Researcher: The binder, an antibody Fv, covers a mostly helical surface of dephospho-CoA kinase from Thermicanus, along with neighbouring loops and strands.

Target: MGSECAMIIGLTGGIATGKSTVSALLASRGAHLIDSDQIVRLVVERGKPAYEEIVKYFGGKILLPDGQVDRKELGRIIFSNPEKRAVLEKITHPHIFREIKERIEVAKAEGKELIFLDAPLLFETGLDRQVDLTLLIDTDERIQMERLIKRDQLSREEAERRIEAQMPMEEKRKKADYILSNRGSMEELEEEVERFLKWVEEKRG

Starting design: VH: QVQLQQPGAEVVKPGASVRLSCKASGYTFTRYEMNWVKQRPGQGLEWIGNIFPKRGVTNHNEKFKSKATLTADTSSSTAYMQLSSLTSDDSAVYYCARQRKGDFALDYWGQGTTLTVSS VL: DVQMTQSPASLSVSVGETVTITCRASENILDYLAWYQQKQGKSPQLLVYAASKLAAGVPSRFSGSGSGTQYSLKINSLQSEDFGSYYCQHGQLFLSTFGSGTKLEIK

Computed backbone of the complex, before any changes:
């Protein structure tokens, strides 16, 4: 079975839907995961080409004392400014896409048959067009809200804003190839993961 | 063997519409964007747009936004481009081409359809 | 939008010569550049992708190079089957742009 038989699966979910738990379960079953958040941090590190362009456009005010990009400050600036957000995306997306491609090629060369691209903004960025199948981790809106408030120690108002900043879950459900519900116990989640993996095997054959 | 099959020629009257086809085989049609490229006699290549067949999402060169409508039939693995309100400027060879993941190069091309808009 | 400036527009050369065709982008395109060959009356064929990687089956006498805003296609020891038109292309997820082309003619 050659690298050409590998299947690339985009893994996404709404905020606080438990995507990281599903990622861990997939990894424990031998799946290869590519973490897009790690890649985003990597491509903007001091010394990288995207870092130079970011500092040129935004100035030194977005740097931490050690010279790394202050991602919180940069996030604050672009949240309320669509034009600056578009510039940042134009600077960073080509580097992110290249790094993702390289990691997929390495995984294929190592004989990995299932490769998951873990991307919180899979649909928002168009990364779904670069994968074979999409997996959405879903839960009830109430459970999502409760988890987000507890996890990040937010007011309800703050949690509502974070959820509203993402593509609506209804829209994500329409785009996804498979929806995995994380509503219950760890045992139920493991069963859902096994069911999903069986479904993937059927799509491979 | 990846193949993109296009009709060789189409002859249409000015003012009409035409739907050009591109039948794909040898790969999973829904997983790759299909691109359309125009070439007038003796001239260069002009990108018209693409479609992601799985979801029907399209992008266009602004020049062609009102001229070309891109669709795909996943059950037959066929991409379509409809050209409307045809004039002599639309006489050209039209290619379909598959887009690679990651680097966005066009790795497989159809043979092209020669469209002639003539009274 | 990115503009691609390709030069020369035409080139008259002999078999055995070495040819260089250039493509300039209006902004840094980060090696998202491909080269195509189109023989008279035929479809374009991919030669080079990602600025420097040869497509399957392309002879080693072809090479792509460059970075940033300036890229080149080089043909070492030109063969008779290499005459035709050459195009560069910048590809993006949502947009594609071709250079104007270079016609390579026999001297």
């Amino acid at each position: 079975m050659g690298s050409e038989c590998a299947m690339i699966i985009g893994l996404t979910g709404g905020i606080a839907t438990g995507k990281s738990t599903v990622s861990a379960l997939l990894a424990s079953r031998g799946a290869h995961l590519i973490d897009s958040d790690q890649i985003v941090r990597l491509v903007v590190e001091r010394g990288k080409p995207a870092y130079e362009e970011i500092v040129k456009y935004f100035g030194g005010k977005i740097l931490l004392p050690d010279g790394q990009v202050d991602r919180k400050e940069l996030g604050r600036i672009i949240f309320s400014n669509p034009e600056k957000r578009a510039v940042l995306e134009k600077i960073t997306h080509p580097h992110i896409f290249r790094e993702i491609k390289e990691r997929i090629e390495v995984a294929k060369a190592e004989g990995k048959e299932l490769i998951f691209l873990d991307a919180p903004l899979l649909f928002e960025t168009g990364l779904d067009r670069q994968v074979d199948l999409t997996l959405l981790i879903d839960t009830d809106e109430r459970i999502q809200m409760e988890r987000l408030i507890k996890r990040d120690q937010l007011s309800r108002e703050e949690a509502e804003r974070r959820i509203e900043a993402q593509m609506p879950m209804e829209e994500k459900r329409k785009k996804a190839d498979y929806i995995l519900s994380n509503r219950g116990s760890m045992e139920e989640l493991e069963e859902e993961v096994e069911r999903f993996l069986k479904w993937v095997e059927e799509k491979r054959g | 063997q990846v193949q993109l099959q296009q009709p060789g020629a189409e002859v249409v009257k000015p003012g009409a519409s035409v739907r050009l086809s591109c039948k794909a085989s040898g790969y999973t049609f829904t997983r790759y964007e299909m691109n359309w490229v125009k070439q007038r006699p003796g001239q260069g290549l002009e990108w018209i747009g693409n479609i992601f067949p799985k979801r029907g999402v399209t992008n266009h060169n602004e020049k062609f936004k009102s001229k070309a409508t891109l669709t795909a039939d996943t059950s037959s693995s066929t991409a379509y481009m409809q050209l409307s309100s045809l004039t002599s400027d639309d006489s050209a060879v039209y290619y379909c081409a598959r887009q690679r993941k990651g680097d966005f190069a066009l790795d497989y091309w159809g043979q092209g359809t020669t469209l002639t808009v003539s009274s | 939008d990115v503009q691609m400036t390709q030069s020369p527009a035409s080139l008259s050369v002999s078999v055995g010569e070495t040819v260089t065709i250039t493509c300039r982008a209006s902004e840094n395109i980060l090696d998202y550049l491909a080269w195509y060959q189109q023989k008279q009356g035929k479809s374009p064929q991919l030669l080079v992708y990602a600025a420097s990687k040869l497509a399957a089956g392309v002879p080693s006498r072809f090479s792509g190079s460059g970075s940033g805003t300036q890229y080149s296609l080089k043909i070492n020891s030109l063969q008779s089957e290499d005459f035709g038109s050459y195009y560069c292309q910048h590809g993006q997820l949502f947009l594609s742009t071709f250079g104007s082309g270079t016609k390579l003619e026999i001297k």

How do they meet?

Modeller: All structures and binding outcomes here are computational estimates, and none has been measured. HC and LC mark the binder's heavy and light chains, each numbered sequentially. The HC loops gather around target R129 and Q130, while the LC reaches the helix carrying target P94 and R98.

Researcher: What comes of R to P at HC position 55, G to A at 102 and F to K at 104?

Modeller: HC R55 forms a salt bridge with target D128, while the HC G102 backbone and HC F104 ring both meet target Q130. Predicted affinity falls sharply, and no reliable pose emerges. Losing the bridge may contribute, but the replacements cannot be judged separately.

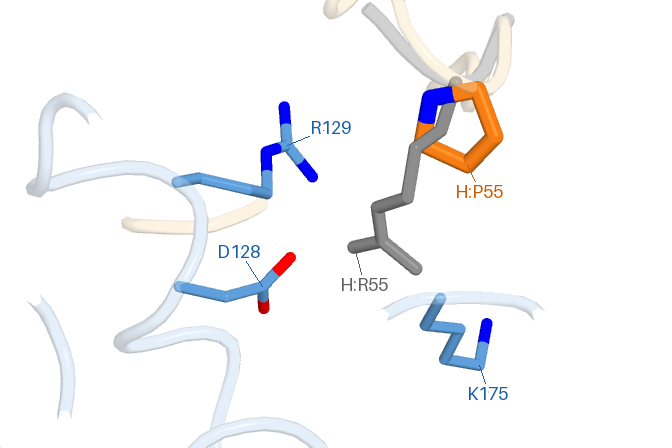
R (gray) to P (orange) at HC position 55 is overlaid on the earlier pose, with target D128, R129 and K175 in blue. Here and below, any dashes link polar atoms that lie close in one sampled model; some don't hold up in repeat predictions, and the text doesn't count them.

Researcher: And G to P at HC position 102, with E to Q at LC position 27 and L to R at LC 30?

Modeller: HC G102 hydrogen-bonds to target Q130, LC E27 grazes target K90, and LC L30 rests against target P94 and H95. This mutant heavily underperforms the start in silico, and its placement is uncertain. Proline's constrained backbone or the added charge near target R98 could be responsible.

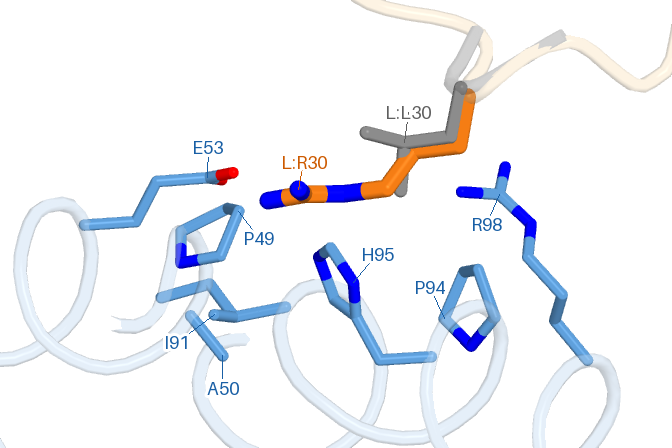
L to R at LC position 30 is overlaid on the earlier pose near target P94, H95 and R98.

Researcher: What about Y to V at LC position 32 alone?

Modeller: The tyrosine lies against target P94 and hydrogen-bonds to its backbone. Predicted affinity is far lower, with no dependable pose. Aromatic rings pack well against proline, and valine probably cannot supply that broad face.

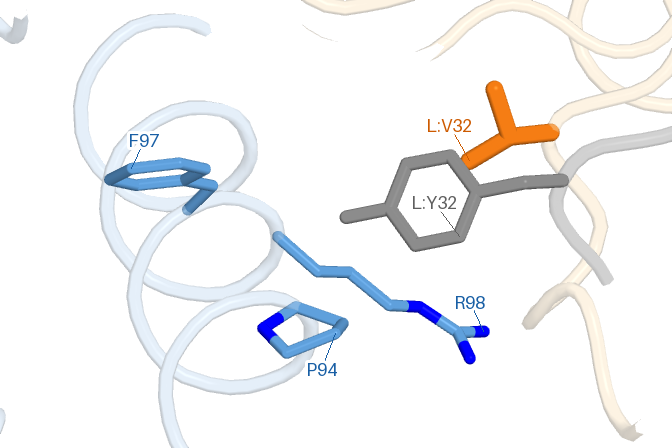
Y to V at LC position 32 appears with target P94, F97 and R98.

Researcher: F to S at LC position 94?

Modeller: That ring leans on target R129. Predicted affinity falls steeply, leaving the binding arrangement unresolved. Serine is presumably too small to support the long arginine side chain.

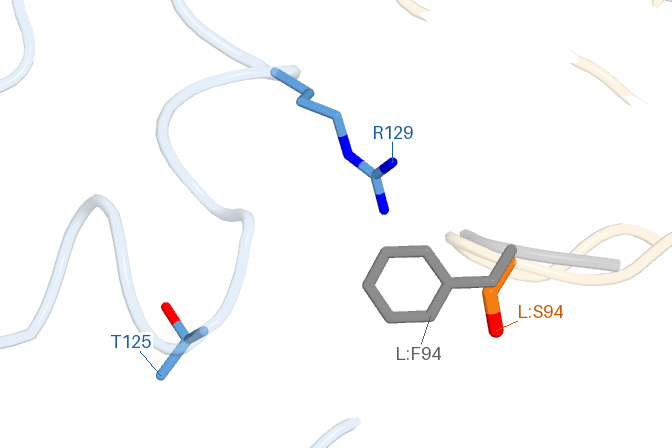
F to S at LC position 94 appears with target T125 and R129.

Researcher: Suppose the LC takes L to I at position 30, D to T at 31 and Y to N at 32.

Modeller: LC L30 and Y32 share target P94, and LC D31 brushes target R98. The mutant underperforms badly in silico and cannot be placed reliably. Loss of the ring is a plausible cause, though it is not isolated here.

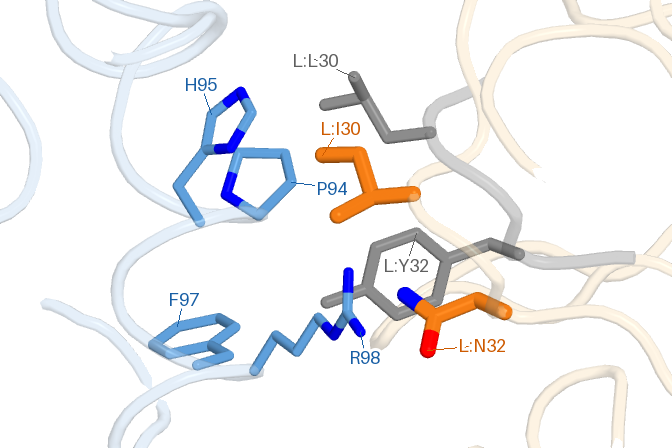
L to I at LC position 30 and Y to N at 32 appear with target P94, H95 and R98.

Researcher: How does F to I at HC position 52 fare?

Modeller: This phenylalanine also lies against target R129. Predicted affinity is much lower, without a trustworthy pose. A flat ring probably suits arginine's planar end better than a branched chain does.

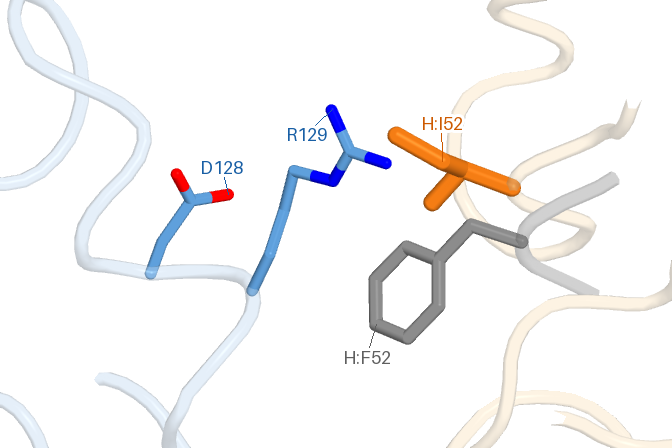
F to I at HC position 52 appears with target D128 and R129.

Researcher: And G to D at HC position 102?

Modeller: Glycine holds target Q130 through its backbone. With aspartate, predicted affinity falls far below the start, and the pose is uncertain. A carboxylate may be costly to bury here.

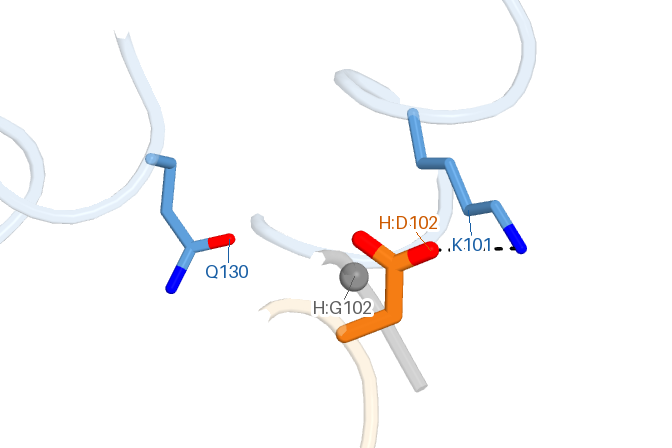
G to D at HC position 102 appears with target K101 and Q130.

Researcher: What of N to K at HC position 59, K to R at HC 101 and L to V at LC 93?

Modeller: Both HC residues hydrogen-bond to target R129, and LC L93 touches target F97, G126 and Q130. The combination greatly underperforms in silico, with no clear placement. The new lysine might repel target R129, or valine might lose packing.

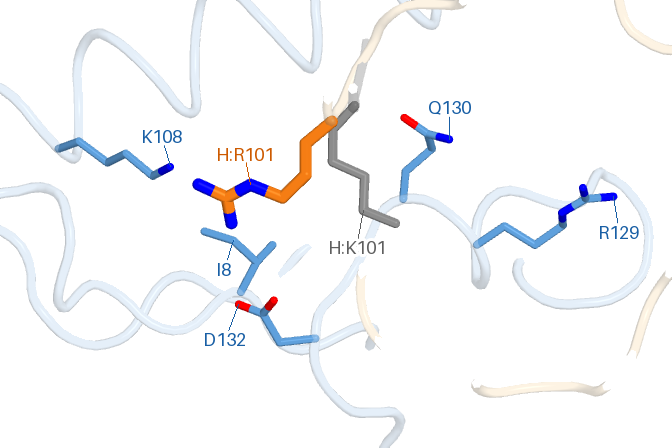
K to R at HC position 101 is overlaid on the earlier pose near target R129, Q130 and D132.

Researcher: N to V at LC position 28?

Modeller: The asparagine has no consistent contact with the target. Predicted affinity rises, making this the best design so far, and the valine is carried forward. It has no lasting contact either, so the contacts leave the gain unexplained.

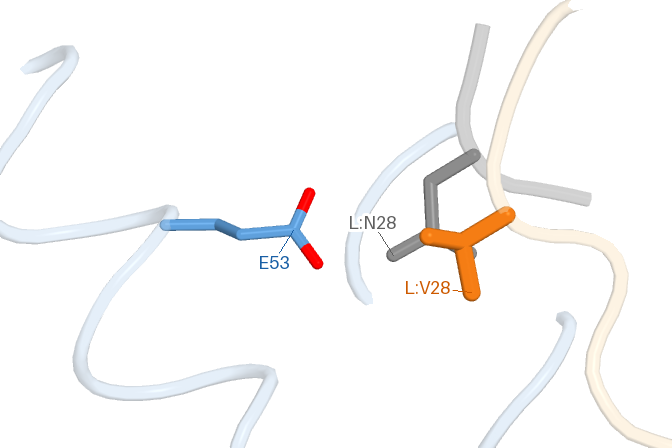
N to V at LC position 28 appears with target E53.

Researcher: On that background, what about F to D at HC position 52, D to Q at HC 103 and Y to I at LC 32?

Modeller: HC F52 meets target R129, HC D103 skims target K101, and LC Y32 now hydrogen-bonds to the backbone of target P94 and R98. Predicted affinity is far lower than for the best design so far. No pose is convincing, perhaps because both rings go at once.

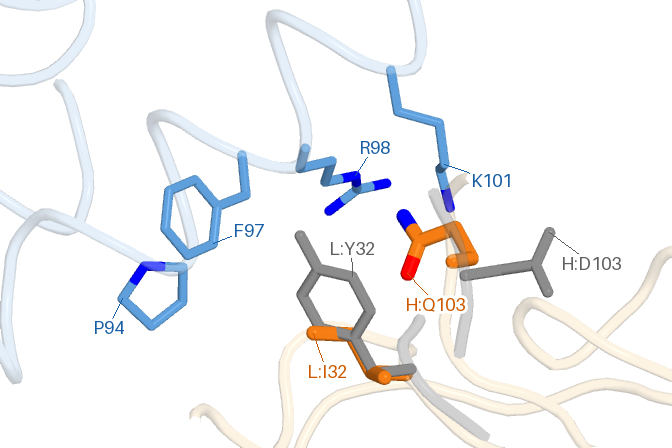
Y to I at LC position 32 and D to Q at HC 103 are overlaid on the earlier pose near target P94, R98 and K101.

Researcher: And F to Y at both HC position 52 and LC position 94, with F to T at HC 104?

Modeller: HC F52 and LC F94 contact target R129, while HC F104 only grazes target Q130. In silico this mutant underperforms severely and lacks a reliable pose. The added hydroxyls may fit poorly around the arginine, although the threonine could also be responsible.

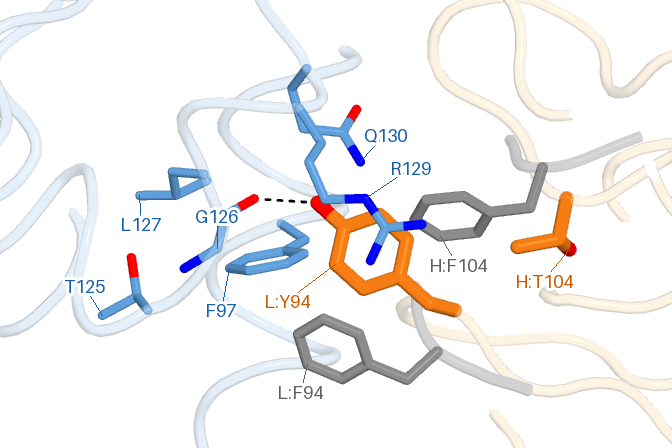
F to Y at LC position 94 and F to T at HC 104 appear with target F97, R129 and Q130.

Researcher: Y to R at LC position 32?

Modeller: This is the tyrosine against target P94. Predicted affinity falls a long way, and the new contacts are uncertain. Arginine can donate hydrogen bonds, but it lacks the ring and may be repelled by target R98.

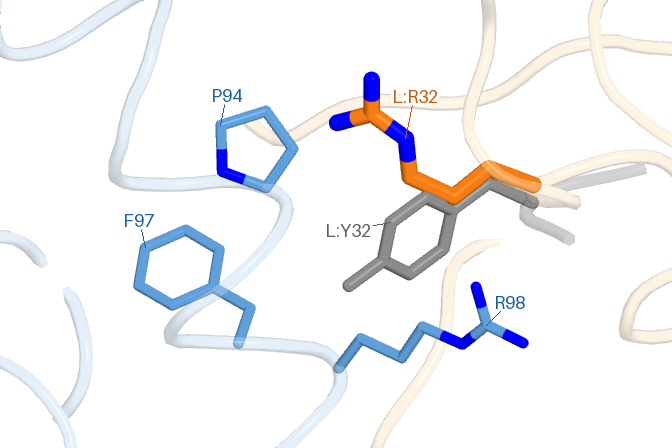
Y to R at LC position 32 is overlaid on the earlier pose near target P94, F97 and R98.

Researcher: What does K to L at LC position 53 do?

Modeller: The lysine forms a salt bridge with target E105. Predicted affinity is much lower, with no settled pose. Leucine cannot pair with glutamate, which suggests the charge matters.

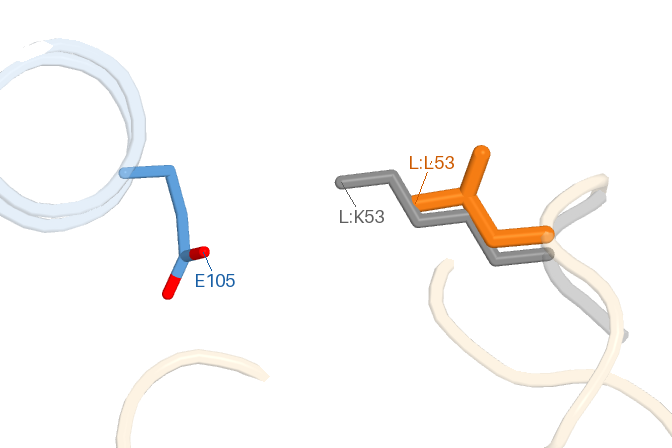
K to L at LC position 53 appears with target E105.

Researcher: And K to L at HC position 101?

Modeller: This lysine hydrogen-bonds to the backbone of target R129 and lies along target Q130. The mutant underperforms by a wide margin in silico and has no dependable placement. A wholly nonpolar side chain may suit this polar spot poorly.

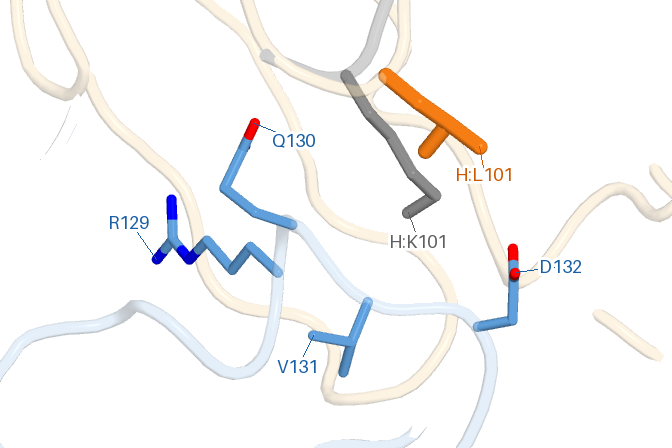
K to L at HC position 101 is overlaid on the earlier pose near target R129, Q130 and D132.

Researcher: G to W at HC position 102?

Modeller: Glycine offers just its backbone hydrogen bond to target Q130. Predicted affinity rises sharply, and the replacement joins the best design so far. Tryptophan keeps that bond, adds one to the backbone of target Q130, and nestles among target F97, I100, K101, I104, L117 and L127. It apparently fills a largely hydrophobic pocket, which would also explain aspartate's result.

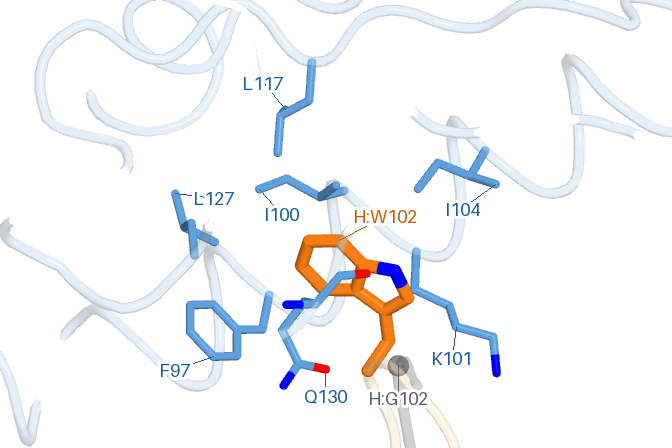
G to W at HC position 102 appears with target F97, I100, I104, L117, L127 and Q130.

Researcher: What about N to D at HC position 59, K to T at HC 101 and Y to F at LC 32?

Modeller: Both HC residues hydrogen-bond to target R129, and the tyrosine to the backbone of target P94 and R98. This mutant outperforms the best design so far in silico, so all three replacements stay. HC D59 forms a salt bridge with target R129, HC T101 retains contact with target Q130, and LC F32 lies against target P94, F97 and R98. The charge pair may help, and the ring seems more important than its hydroxyl, but no single replacement can take the credit.

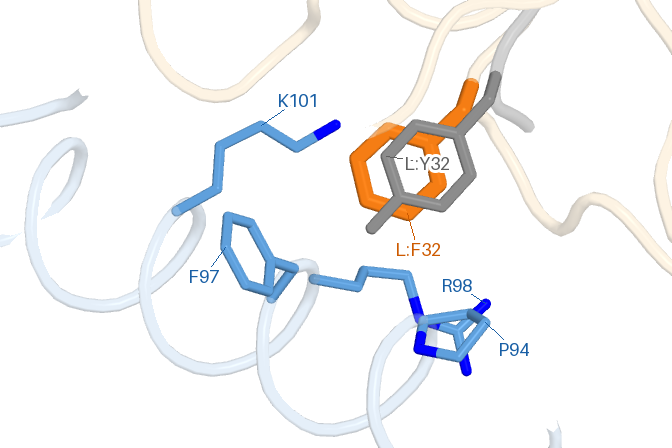
Y to F at LC position 32 appears with target P94, F97, R98 and K101.

Researcher: And F to R at HC position 52, R to Q at HC 55 and L to I at LC 30?

Modeller: HC F52 rests on target R129, HC R55 engages target D128 and K175, and LC L30 covers target P94, H95 and R98. Predicted affinity is lower, so these replacements are dropped. HC R52 still touches target R129 and hydrogen-bonds to the backbone there and at target V131, while LC I30 keeps leucine's partners. HC Q55, however, has no stable contact. Elsewhere, LC D31 loses target R98 and K101, while HC R31 and D103 gain target A6 and K101 respectively. The lost salt bridges may outweigh the gains.

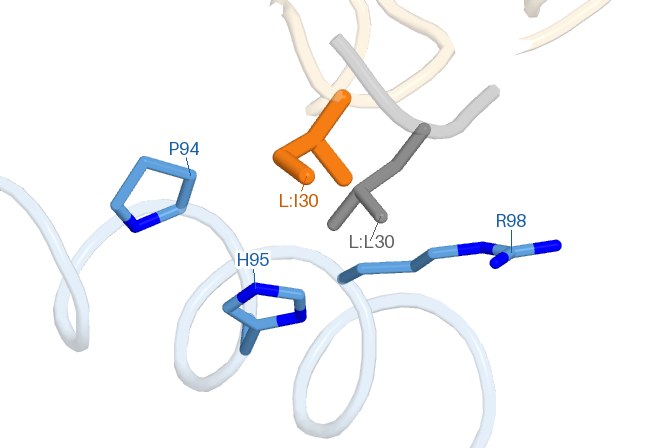
L to I at LC position 30 appears with target P94, H95 and R98.

Researcher: Which design is best overall?

Modeller: The one carrying HC D59, T101 and W102 with LC V28 and F32. Its predicted affinity is far higher than the start's, and its interface is modelled with confidence.

Final design: VH: QVQLQQPGAEVVKPGASVRLSCKASGYTFTRYEMNWVKQRPGQGLEWIGNIFPKRGVTDHNEKFKSKATLTADTSSSTAYMQLSSLTSDDSAVYYCARQRTWDFALDYWGQGTTLTVSS VL: DVQMTQSPASLSVSVGETVTITCRASEVILDFLAWYQQKQGKSPQLLVYAASKLAAGVPSRFSGSGSGTQYSLKINSLQSEDFGSYYCQHGQLFLSTFGSGTKLEIK

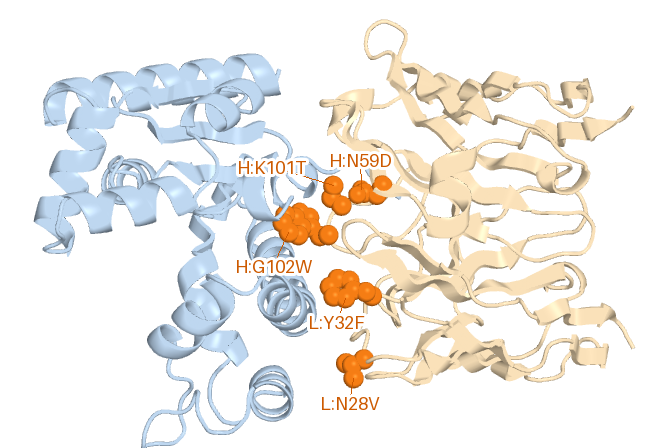
The final complex shows the target in pale blue and the binder in pale orange, with side chains that differ from the start as orange spheres.

Researcher: So what does this target want from a binder?

Modeller: The predictions most clearly favor tryptophan at HC 102, in the hydrophobic pocket beside target Q130. Around target R129, they favor phenylalanines at HC 52 and LC 94, accompanied in the best design by acids at HC 33 and 59. Target P94 suits an aromatic ring at LC 32, with an aliphatic neighbour at LC 30. Lysine at LC 53 complements target E105, and the best design also keeps HC K54 and R55 opposite target D177 and D128. Valine at LC 28 is favored for no evident reason. The predictions argue against removing those rings, neutralizing LC 53, or placing aspartate at HC 102 or leucine at HC 101.